# Substitutions in a minibinder against a bacterial EF-hand protein

A phenylalanine on a loop of the target marked this site, with side chains from two binder helices gathered around it. The target was a Ca2+-binding EF-hand superfamily protein from Allocatelliglobosispora scoriae, and the starting design was a 70-residue minibinder. All structures and binding outcomes here were computed, and none was checked by experiment.

Target sequence: MTANGVDVISAVQRAKLDHRFSLLDVAGKGYLDRTDYAELARQIAGGAQLRFDDPRRQEIVDSLLGLWDILAVHADADGRLSREAWQASVQESVFEPDGFERVMEPVAASVIAGYDGDGDGELDRAEFEAVLMSIRVDAEGAAAAFARLDTRGSGKLSREQLMVALREFLVSDDPDSPGNMLLGSF

Starting design: SPSPAFLRRLYQKAQEKLFEKFQEKYAKGSEAERAFLLRQYEGDAQYIEEAYQAALKGSPKALREMEAFL

Here is the predicted structure of the unmutated complex.
């Protein structure tokens, strides 16, 4: 059932979308554009400490701009997505069956690969916190997220743990999902 | 293509801007935030240096990368 031409989402899902939009719209403009995603991509790539010619840097940038291209379907004539238009785009893509895997997982994979210093497919605490801080989560939120997700106490998070947590954050309507705290309190 | 003097000026501005942003956040940061900010600053400073060297060799990508830090 849709309220505005999109499916109705839960209060938890809307709160997470509102929080995510606010992290992205740093200047408080009330909209996002391709420049916002380009800046985010550079900030994420910079936090990975990749050398100028490392192909993983360009892979992060390309994946983030590719995500913008998917979301921009509802952009206005000036290439801008209002909060409502951005949320509708996310619902119509990421929330669809297999939508997370098609749309967000490639982006997350590129970021994980960039921050994975020894190439073992896992992030240690410092690497995980750097990823979250690169997407504008504060240090307390990043530490809390790691503590919630490192259920084995190993000091590392596997790619699979990270994808589950991200999926829970982005699409779950369960108010008690551990992944809900991935990007801090909202 | 841009002159070496222009590229040096752009490089200097990018490094100055990077350091200013770092300094503002570092002064206010917790221990964990300071460690992250220092790591990010060091990586970005090296990235800008490498971009500068590539721009001197004619890379248009490198020019755009330095401009992105302004």
């Amino acid at each position: 059932m849709t309220a505005n031409g999109v499916d109705v989402i839960s209060a938890v899902q809307r709160a997470k979308l509102d929080h995510r939009f606010s992290l992205l719209d740093v200047a408080g403009k009330g909209y996002l554009d391709r420049t916002d995603y380009a800046e985010l991509a550079r900030q994420i790539a910079g936090g990975a400490q990749l050398r100028f010619d490392d192909p993983r840097r360009q892979e992060i940038v390309d994946s983030l701009l590719g995500l913008w291209d998917i979301l921009a379907v509802h952009a206005d004539a000036d290439g801008r997505l209002s909060r409502e238009a951005w949320q509708a785009s996310v619902q119509e893509s990421v929330f669809e069956p297999d939508g997370f895997e098609r749309v967000m997982e490639p982006v997350a994979a590129s970021v994980i690969a960039g921050y994975d210093g020894d190439g073992d497919g896992e992030l240690d605490r410092a690497e995980f916190e750097a990823v979250l801080m690169s997407i504008r989560v504060d240090a307390e939120g990043a530490a809390a997220a790691f503590a919630r997700l490192d259920t084995r106490g190993s000091g590392k998070l596997s790619r699979e743990q990270l994808m589950v947590a991200l999926r829970e954050f982005l699409v779950s309507d369960d108010p008690d999902s551990p992944g809900n705290m991935l990007l801090g309190s909202f | 293509s841009p002159s070496p003097a222009f590229l040096r000026r752009l490089y200097q501005k990018a490094q100055e801007k990077l350091f200013e942003k770092f300094q503002e956040k570092y002064a206010k940061g917790s221990e964990a935030e300071r460690a992250f900010l220092l790591r990010q600053y060091e990586g970005d400073a090296q990235y800008i240096e490498e971009a500068y060297q590539a721009a001197l060799k004619g890379s248009p990508k490198a020019l755009r990368e330095m401009e992105a830090f302004l």

Each variant was made from the reference, the best design up to that point, and compared with it. Substitutions were always in the binder and were carried forward only where stated.

## 1. E33L+R39S

On binder helix 2, Glu33 lay against target Ala139 and hydrogen-bonded to its backbone, while Arg39 hydrogen-bonded to target Gln49. The pair was predicted to weaken binding greatly. The variant could not be placed reliably on the target, perhaps because both polar attachments were disturbed together.

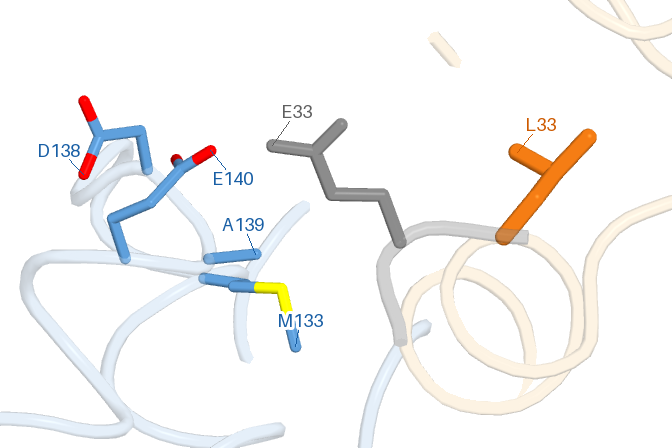
E33L laid onto the earlier design's pose, with the old side chain gray, the new one orange, and target Met133, Asp138, Ala139 and Glu140 blue. In every panel, a dashed line is a polar contact in that particular model; the text counts only contacts that most of the models share.

## 2. E33L+A62V

Leucine again replaced Glu33, and valine replaced Ala62, which rested on target Phe52 from helix 3. For predicted binding, the combination was strongly detrimental. No dependable bound arrangement emerged. Either the missing hydrogen bond or crowding at Phe52 could have been responsible.

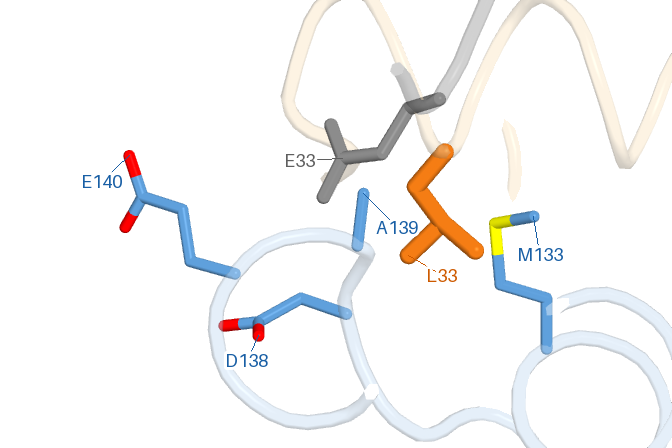
E33L beside target Met133, Asp138, Ala139 and Glu140.

## 3. E33K+Y47D

This variant reversed the charge of Glu33 and replaced Tyr47, which contacted target Arg51, Phe52 and Arg57 and hydrogen-bonded to the last. In this binder, the changes reduced modelled binding. The binding geometry was uncertain. Aspartate might seem suited to two arginines, but it offers little of the ring's packing surface.

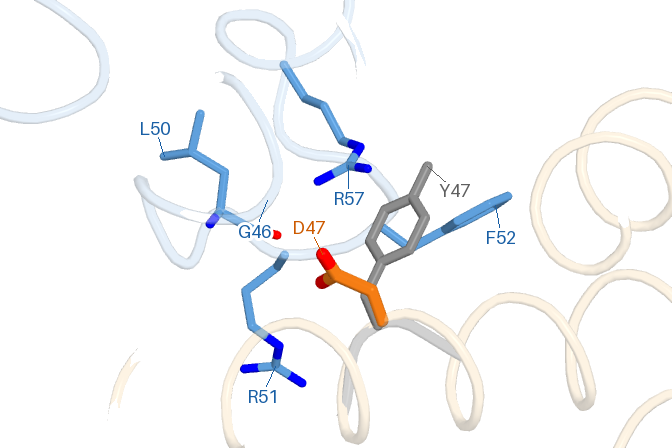
Y47D laid onto the earlier design's pose, near target Arg51, Phe52 and Arg57.

## 4. Y47F+A68L

Tyr47 lost its hydroxyl, and Ala68, which only grazed target Arg42, became leucine. Together they left predicted binding about unchanged. Phe47 kept target Phe52 and Arg57 but lost the hydrogen bond and the Arg51 contact, Leu68 stayed peripheral, and Glu33 stopped packing against target Ala139. The ring alone apparently sufficed in this setting.

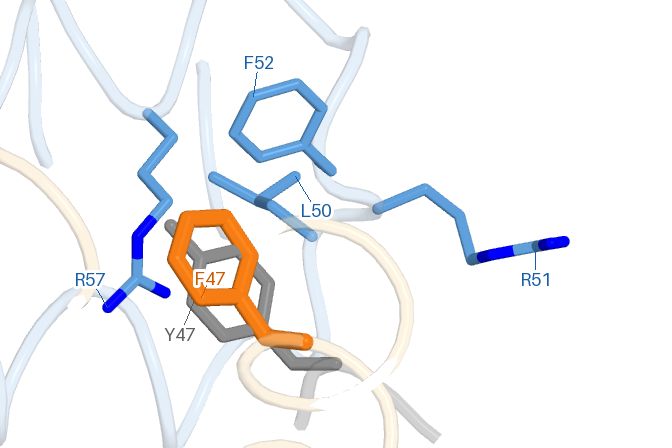
Y47F among target Leu50, Arg51, Phe52 and Arg57.

## 5. F36S+A68Q

Serine replaced Phe36, which covered Ala130, Met133 and Ser134 on a target helix, and glutamine replaced the peripheral Ala68. As far as computed binding went, this was highly detrimental. The complex had no trustworthy structure, plausibly because serine was too small and polar to cover that largely nonpolar patch.

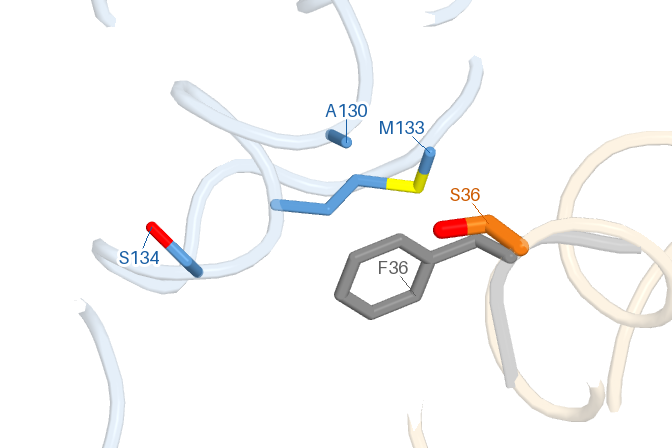
F36S laid onto the earlier design's pose, facing target Ala130, Met133 and Ser134.

## 6. F36L

The same ring over target Ala130, Met133 and Ser134 was exchanged for leucine. This did not appreciably alter predicted binding. Leu36 retained Ala130 and Met133, and binder Gln40 gained a hydrogen bond to Ser134, although Glu33 let go of target Ala139. A smaller hydrophobic side chain seemed able to do most of the ring's work.

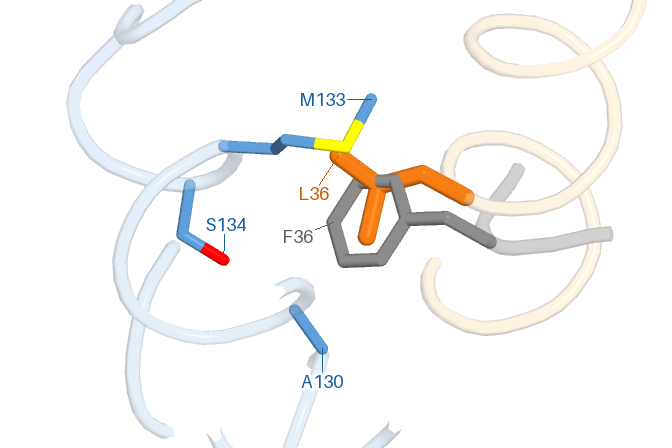
F36L against target Ala130, Met133 and Ser134.

## 7. E65D+F69Y

On binder helix 3, Glu65 leaned on target Phe52, while Phe69 had no consistent partner on the target. The substitutions strengthened predicted binding, and both entered the reference. Asp65 hardly reached Phe52, but Tyr69 lay against target Arg42 and hydrogen-bonded to target Arg57. The added hydroxyl was a plausible source of the gain, though neither change was tested alone.

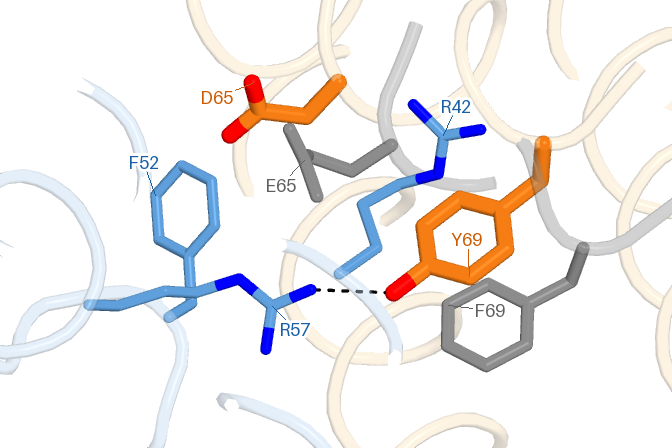
F69Y and E65D with target Arg42, Phe52 and Arg57.

## 8. Q40N+Y47F

In the new reference, Gln40 hydrogen-bonded to the backbone of target Gln43 and lay over target Gly46 and Gly47, while Tyr47 still bonded to target Arg57. For modelled binding, the pair was markedly detrimental. Asn40 made only a hydrogen bond to the Gly47 backbone, and Phe47 again lost its hydrogen bond and its contact with target Arg51. The earlier tolerance of Y47F cast suspicion on Q40N, but the background had changed.

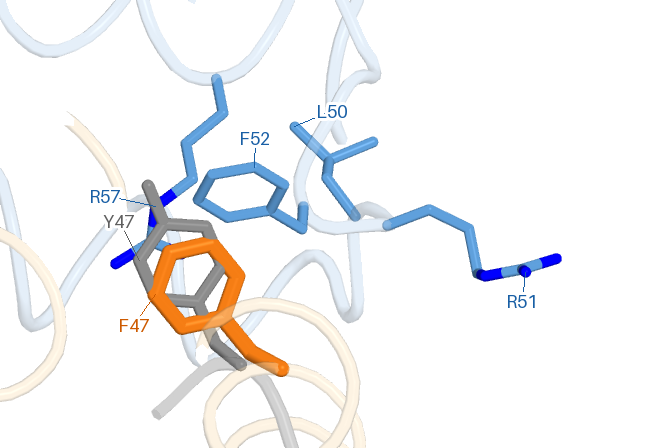
Y47F near target Leu50, Arg51, Phe52 and Arg57.

## 9. Q40F

Gln40, with its bond to the target Gln43 backbone, gave way to an aromatic ring. In this binder, that reduced predicted binding. Phe40 spread over target Gly47, Ala130, Met133 and Ser134, but the Gln43 bond disappeared, as did the bond from Glu33 to target Ala139. Extra nonpolar contact apparently did not repay those losses.

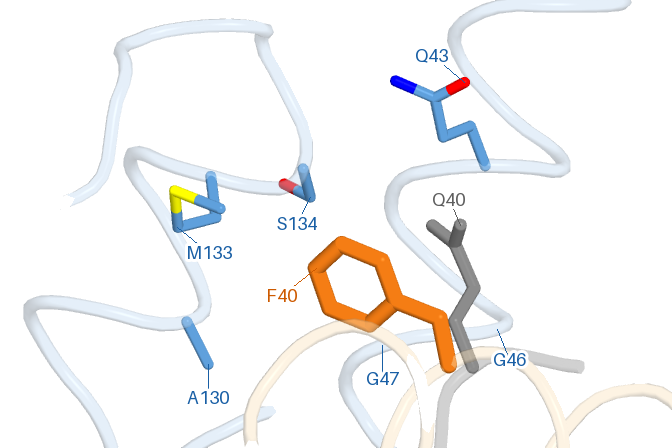
Q40F among target Gln43, Gly46, Gly47, Ala130, Met133 and Ser134.

## 10. Y47Q

Glutamine replaced Tyr47 in its seat among target Arg51, Phe52 and Arg57. This alone severely weakened predicted binding. No convincing docked position remained, suggesting that a flexible amide could not stand in for the broad, flat ring.

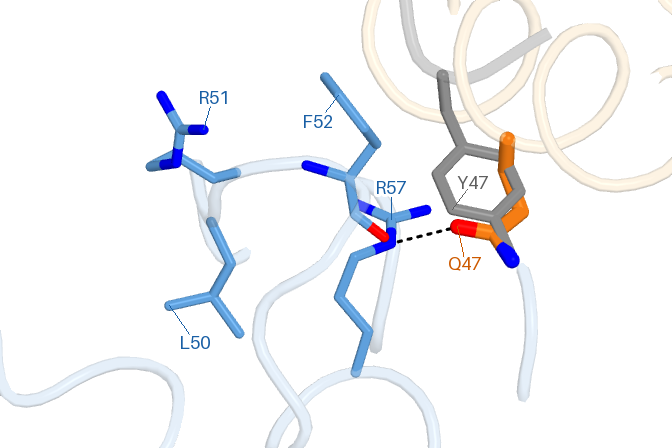
Y47Q beside target Leu50, Arg51, Phe52 and Arg57.

## 11. E33I+A54M

Glu33 bonded to target Ala139 but also sat near the like-charged target Asp138, and Ala54 touched target Phe52. As far as expected binding went, replacing both was detrimental. Ile33 contacted target Met133 and Asp138, Met54 stayed on Phe52, and binder Asp44 gained a salt bridge to target Arg57. Losing the backbone bond may have outweighed relief of the repulsion.

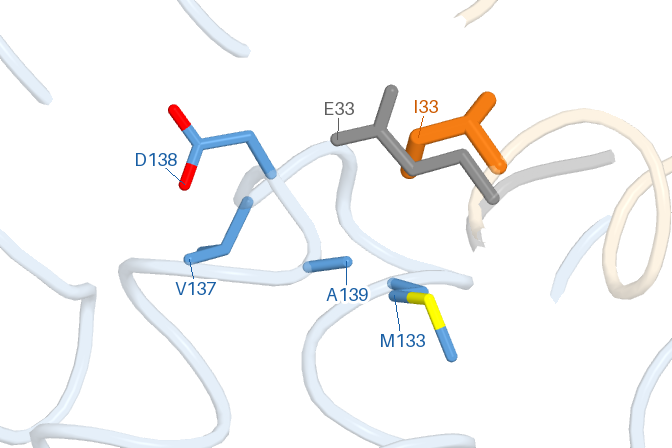
E33I with target Met133, Val137, Asp138 and Ala139.

## 12. E50Y

Glu50 formed a salt bridge with target Arg51 and a hydrogen bond to the backbone of target Phe52, packing against both. Tyrosine here sharply reduced computed binding. The binder's placement became unreliable, probably because a bulky neutral ring could not reproduce the carboxylate's double role.

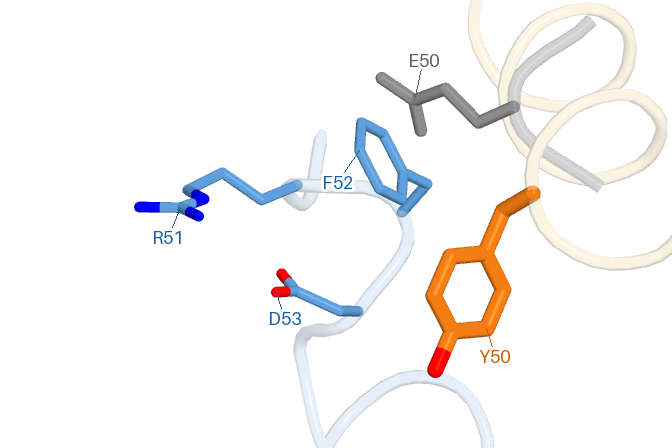
E50Y next to target Arg51, Phe52 and Asp53.

## 13. Y47N+S59A

Asparagine replaced the Tyr47 ring beside target Arg51, Phe52 and Arg57, and alanine replaced Ser59, a binder loop residue that brushed Phe52. The pair greatly weakened modelled binding. Asn47 hydrogen-bonded to the backbone of target Leu50 and Phe52 but lost Arg57, Ala59 made no lasting contact, and binder Glu50, Ala62 and Ala68 all lost packing. The new bonds seemed a poor exchange for the ring.

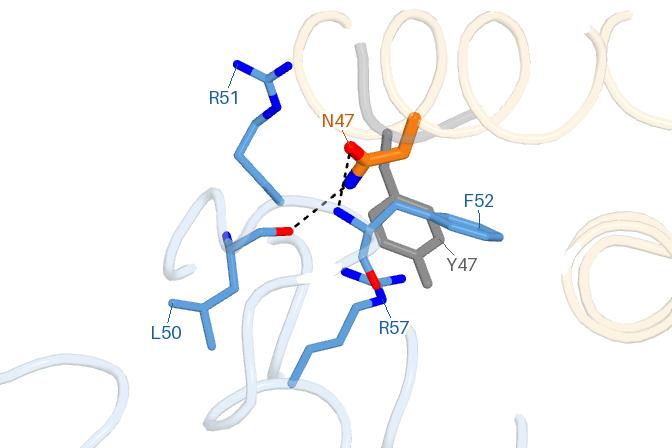
Y47N among target Leu50, Arg51, Phe52 and Arg57.

## 14. R39L+E50F

Hydrophobic residues replaced Arg39, whose backbone bonded to target Gln49, and Glu50, the partner of target Arg51. For predicted binding, this was very detrimental. No well-defined complex was obtained. The result echoed E50Y and fitted a need for the carboxylate, although R39L may have contributed.

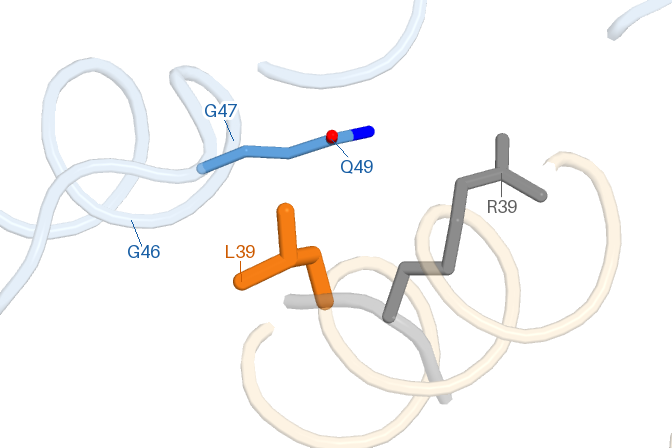
R39L near target Gly46, Gly47 and Gln49.

## 15. F36W+S59G

Phe36, which spanned target Gly47, Ala130, Met133 and Ser134, was enlarged, and Ser59, at the fringe of target Phe52, became glycine. In this binder, the changes substantially reduced predicted binding. Trp36 kept its other partners but lost Gly47, as did binder Gln40, and Gly59 had no persistent contact. These modest shifts did not explain so large a drop.

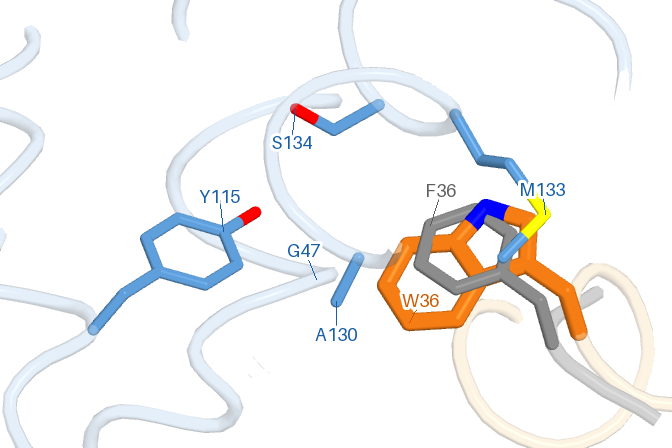
F36W with target Gly47, Tyr115, Ala130, Met133 and Ser134.

## 16. E33A+A68Y

Glu33 was cut back from target Asp138 and Ala139. Ala68, which in this reference touched target Arg42 and bonded to it through the binder backbone, became tyrosine. Predicted binding weakened drastically. The variant found no clear position on the target, possibly through loss of the Glu33 bond, crowding at Arg42, or both.

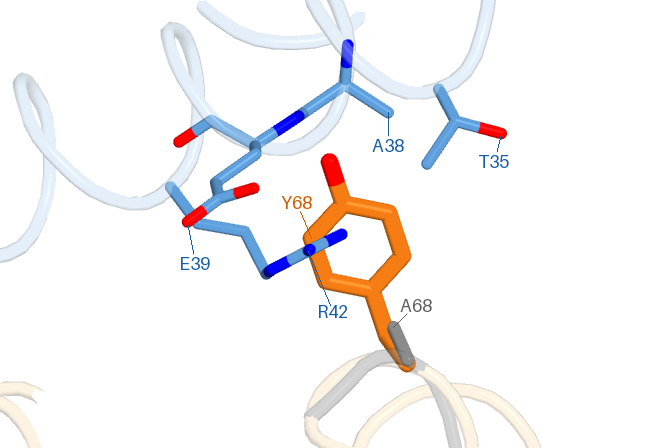
A68Y laid onto the earlier design's pose, near target Thr35, Ala38, Glu39 and Arg42.

## 17. D44N

Asp44, in only glancing contact with target Arg42, Gly46 and Arg57, became its neutral amide. As far as computed binding went, this was beneficial, and D44N joined the reference. Asn44 itself only skimmed target Arg42, Gln43 and Gly46, but binder Gln40 gained a hydrogen bond to Gln43. The benefit may therefore have been indirect, acting through a neighbour one helical turn away.

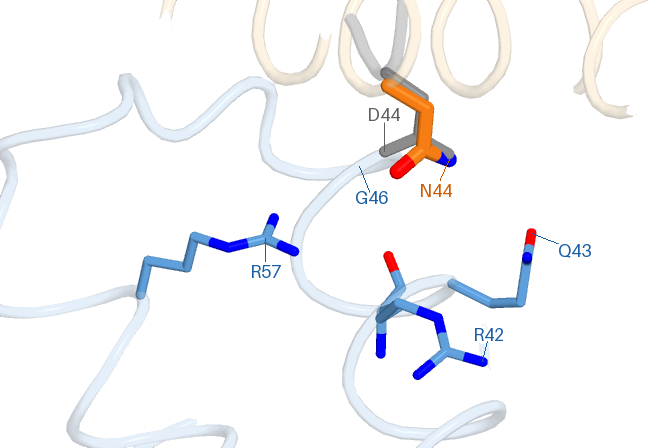
D44N beside target Arg42, Gln43, Gly46 and Arg57.

## 18. A54K+A68G

Lysine replaced Ala54 on target Phe52, and glycine replaced Ala68 against target Arg42. The pair boosted predicted binding and was kept. Lys54 preserved the Phe52 contact and added a salt bridge to target Asp53, while Gly68 retained only the backbone bond to Arg42. The charge pair, which methionine at 54 could not have offered, was the likelier cause, though it was not isolated.

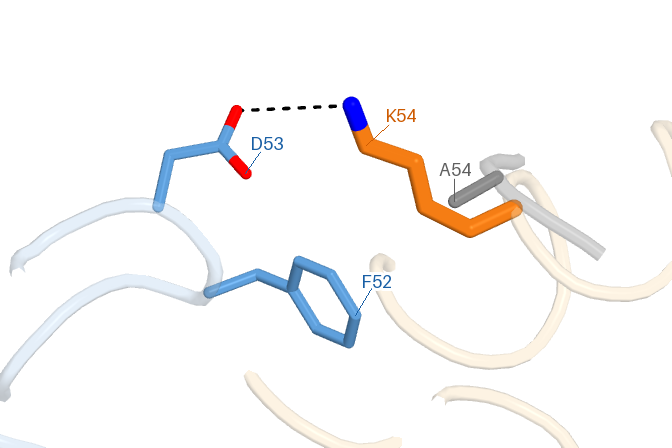
A54K with target Phe52 and Asp53.

## The resulting design

The best design overall carried D44N+A54K+E65D+A68G+F69Y. It was predicted to bind far better than the starting design, with a confidently modelled interface.

Final sequence: SPSPAFLRRLYQKAQEKLFEKFQEKYAKGSEAERAFLLRQYEGNAQYIEEAYQKALKGSPKALRDMEGYL

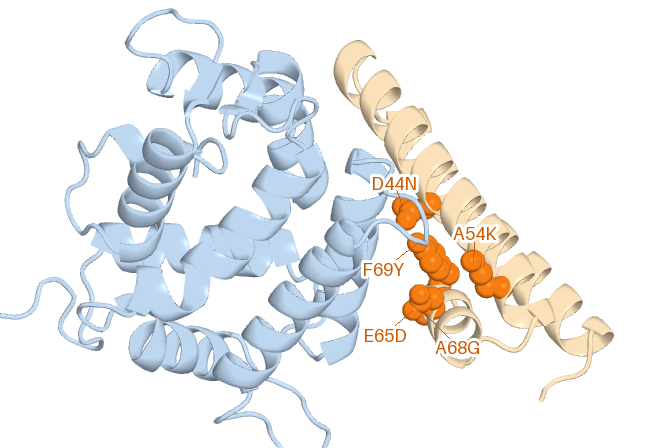
The whole final complex, with the target pale blue, the binder pale orange, and side chains that differ from the start as orange spheres.

## What this target wants from a binder

The predictions favored a close fit around the target's Arg51–Phe52–Asp53 loop: an aromatic ring at binder position 47, glutamate at 50 for Arg51 and the Phe52 backbone, and lysine at 54 for Asp53. Single substitutions gave the clearest support at 47 and 50. Alanines at 51 and 62 completed the enclosure of Phe52.

Elsewhere on helix 2, they favored phenylalanine or leucine at 36 over target Ala130 and Met133, glutamine at 40 reaching target Gln43, and asparagine over aspartate at 44. Glutamate at 33 appeared worth keeping despite nearby target Asp138, although every replacement came with a second change. On helix 3, the favored designs had tyrosine at 69 between target Arg42 and Arg57, and a small residue at 68 whose backbone bonded to Arg42.

The predictions disfavored nonaromatic polar residues at 47 and aromatic residues at 40 or 50, as well as the paired variants carrying serine or tryptophan at 36. In general, giving up a hydrogen bond to the target's backbone for a more hydrophobic side chain was a poor trade.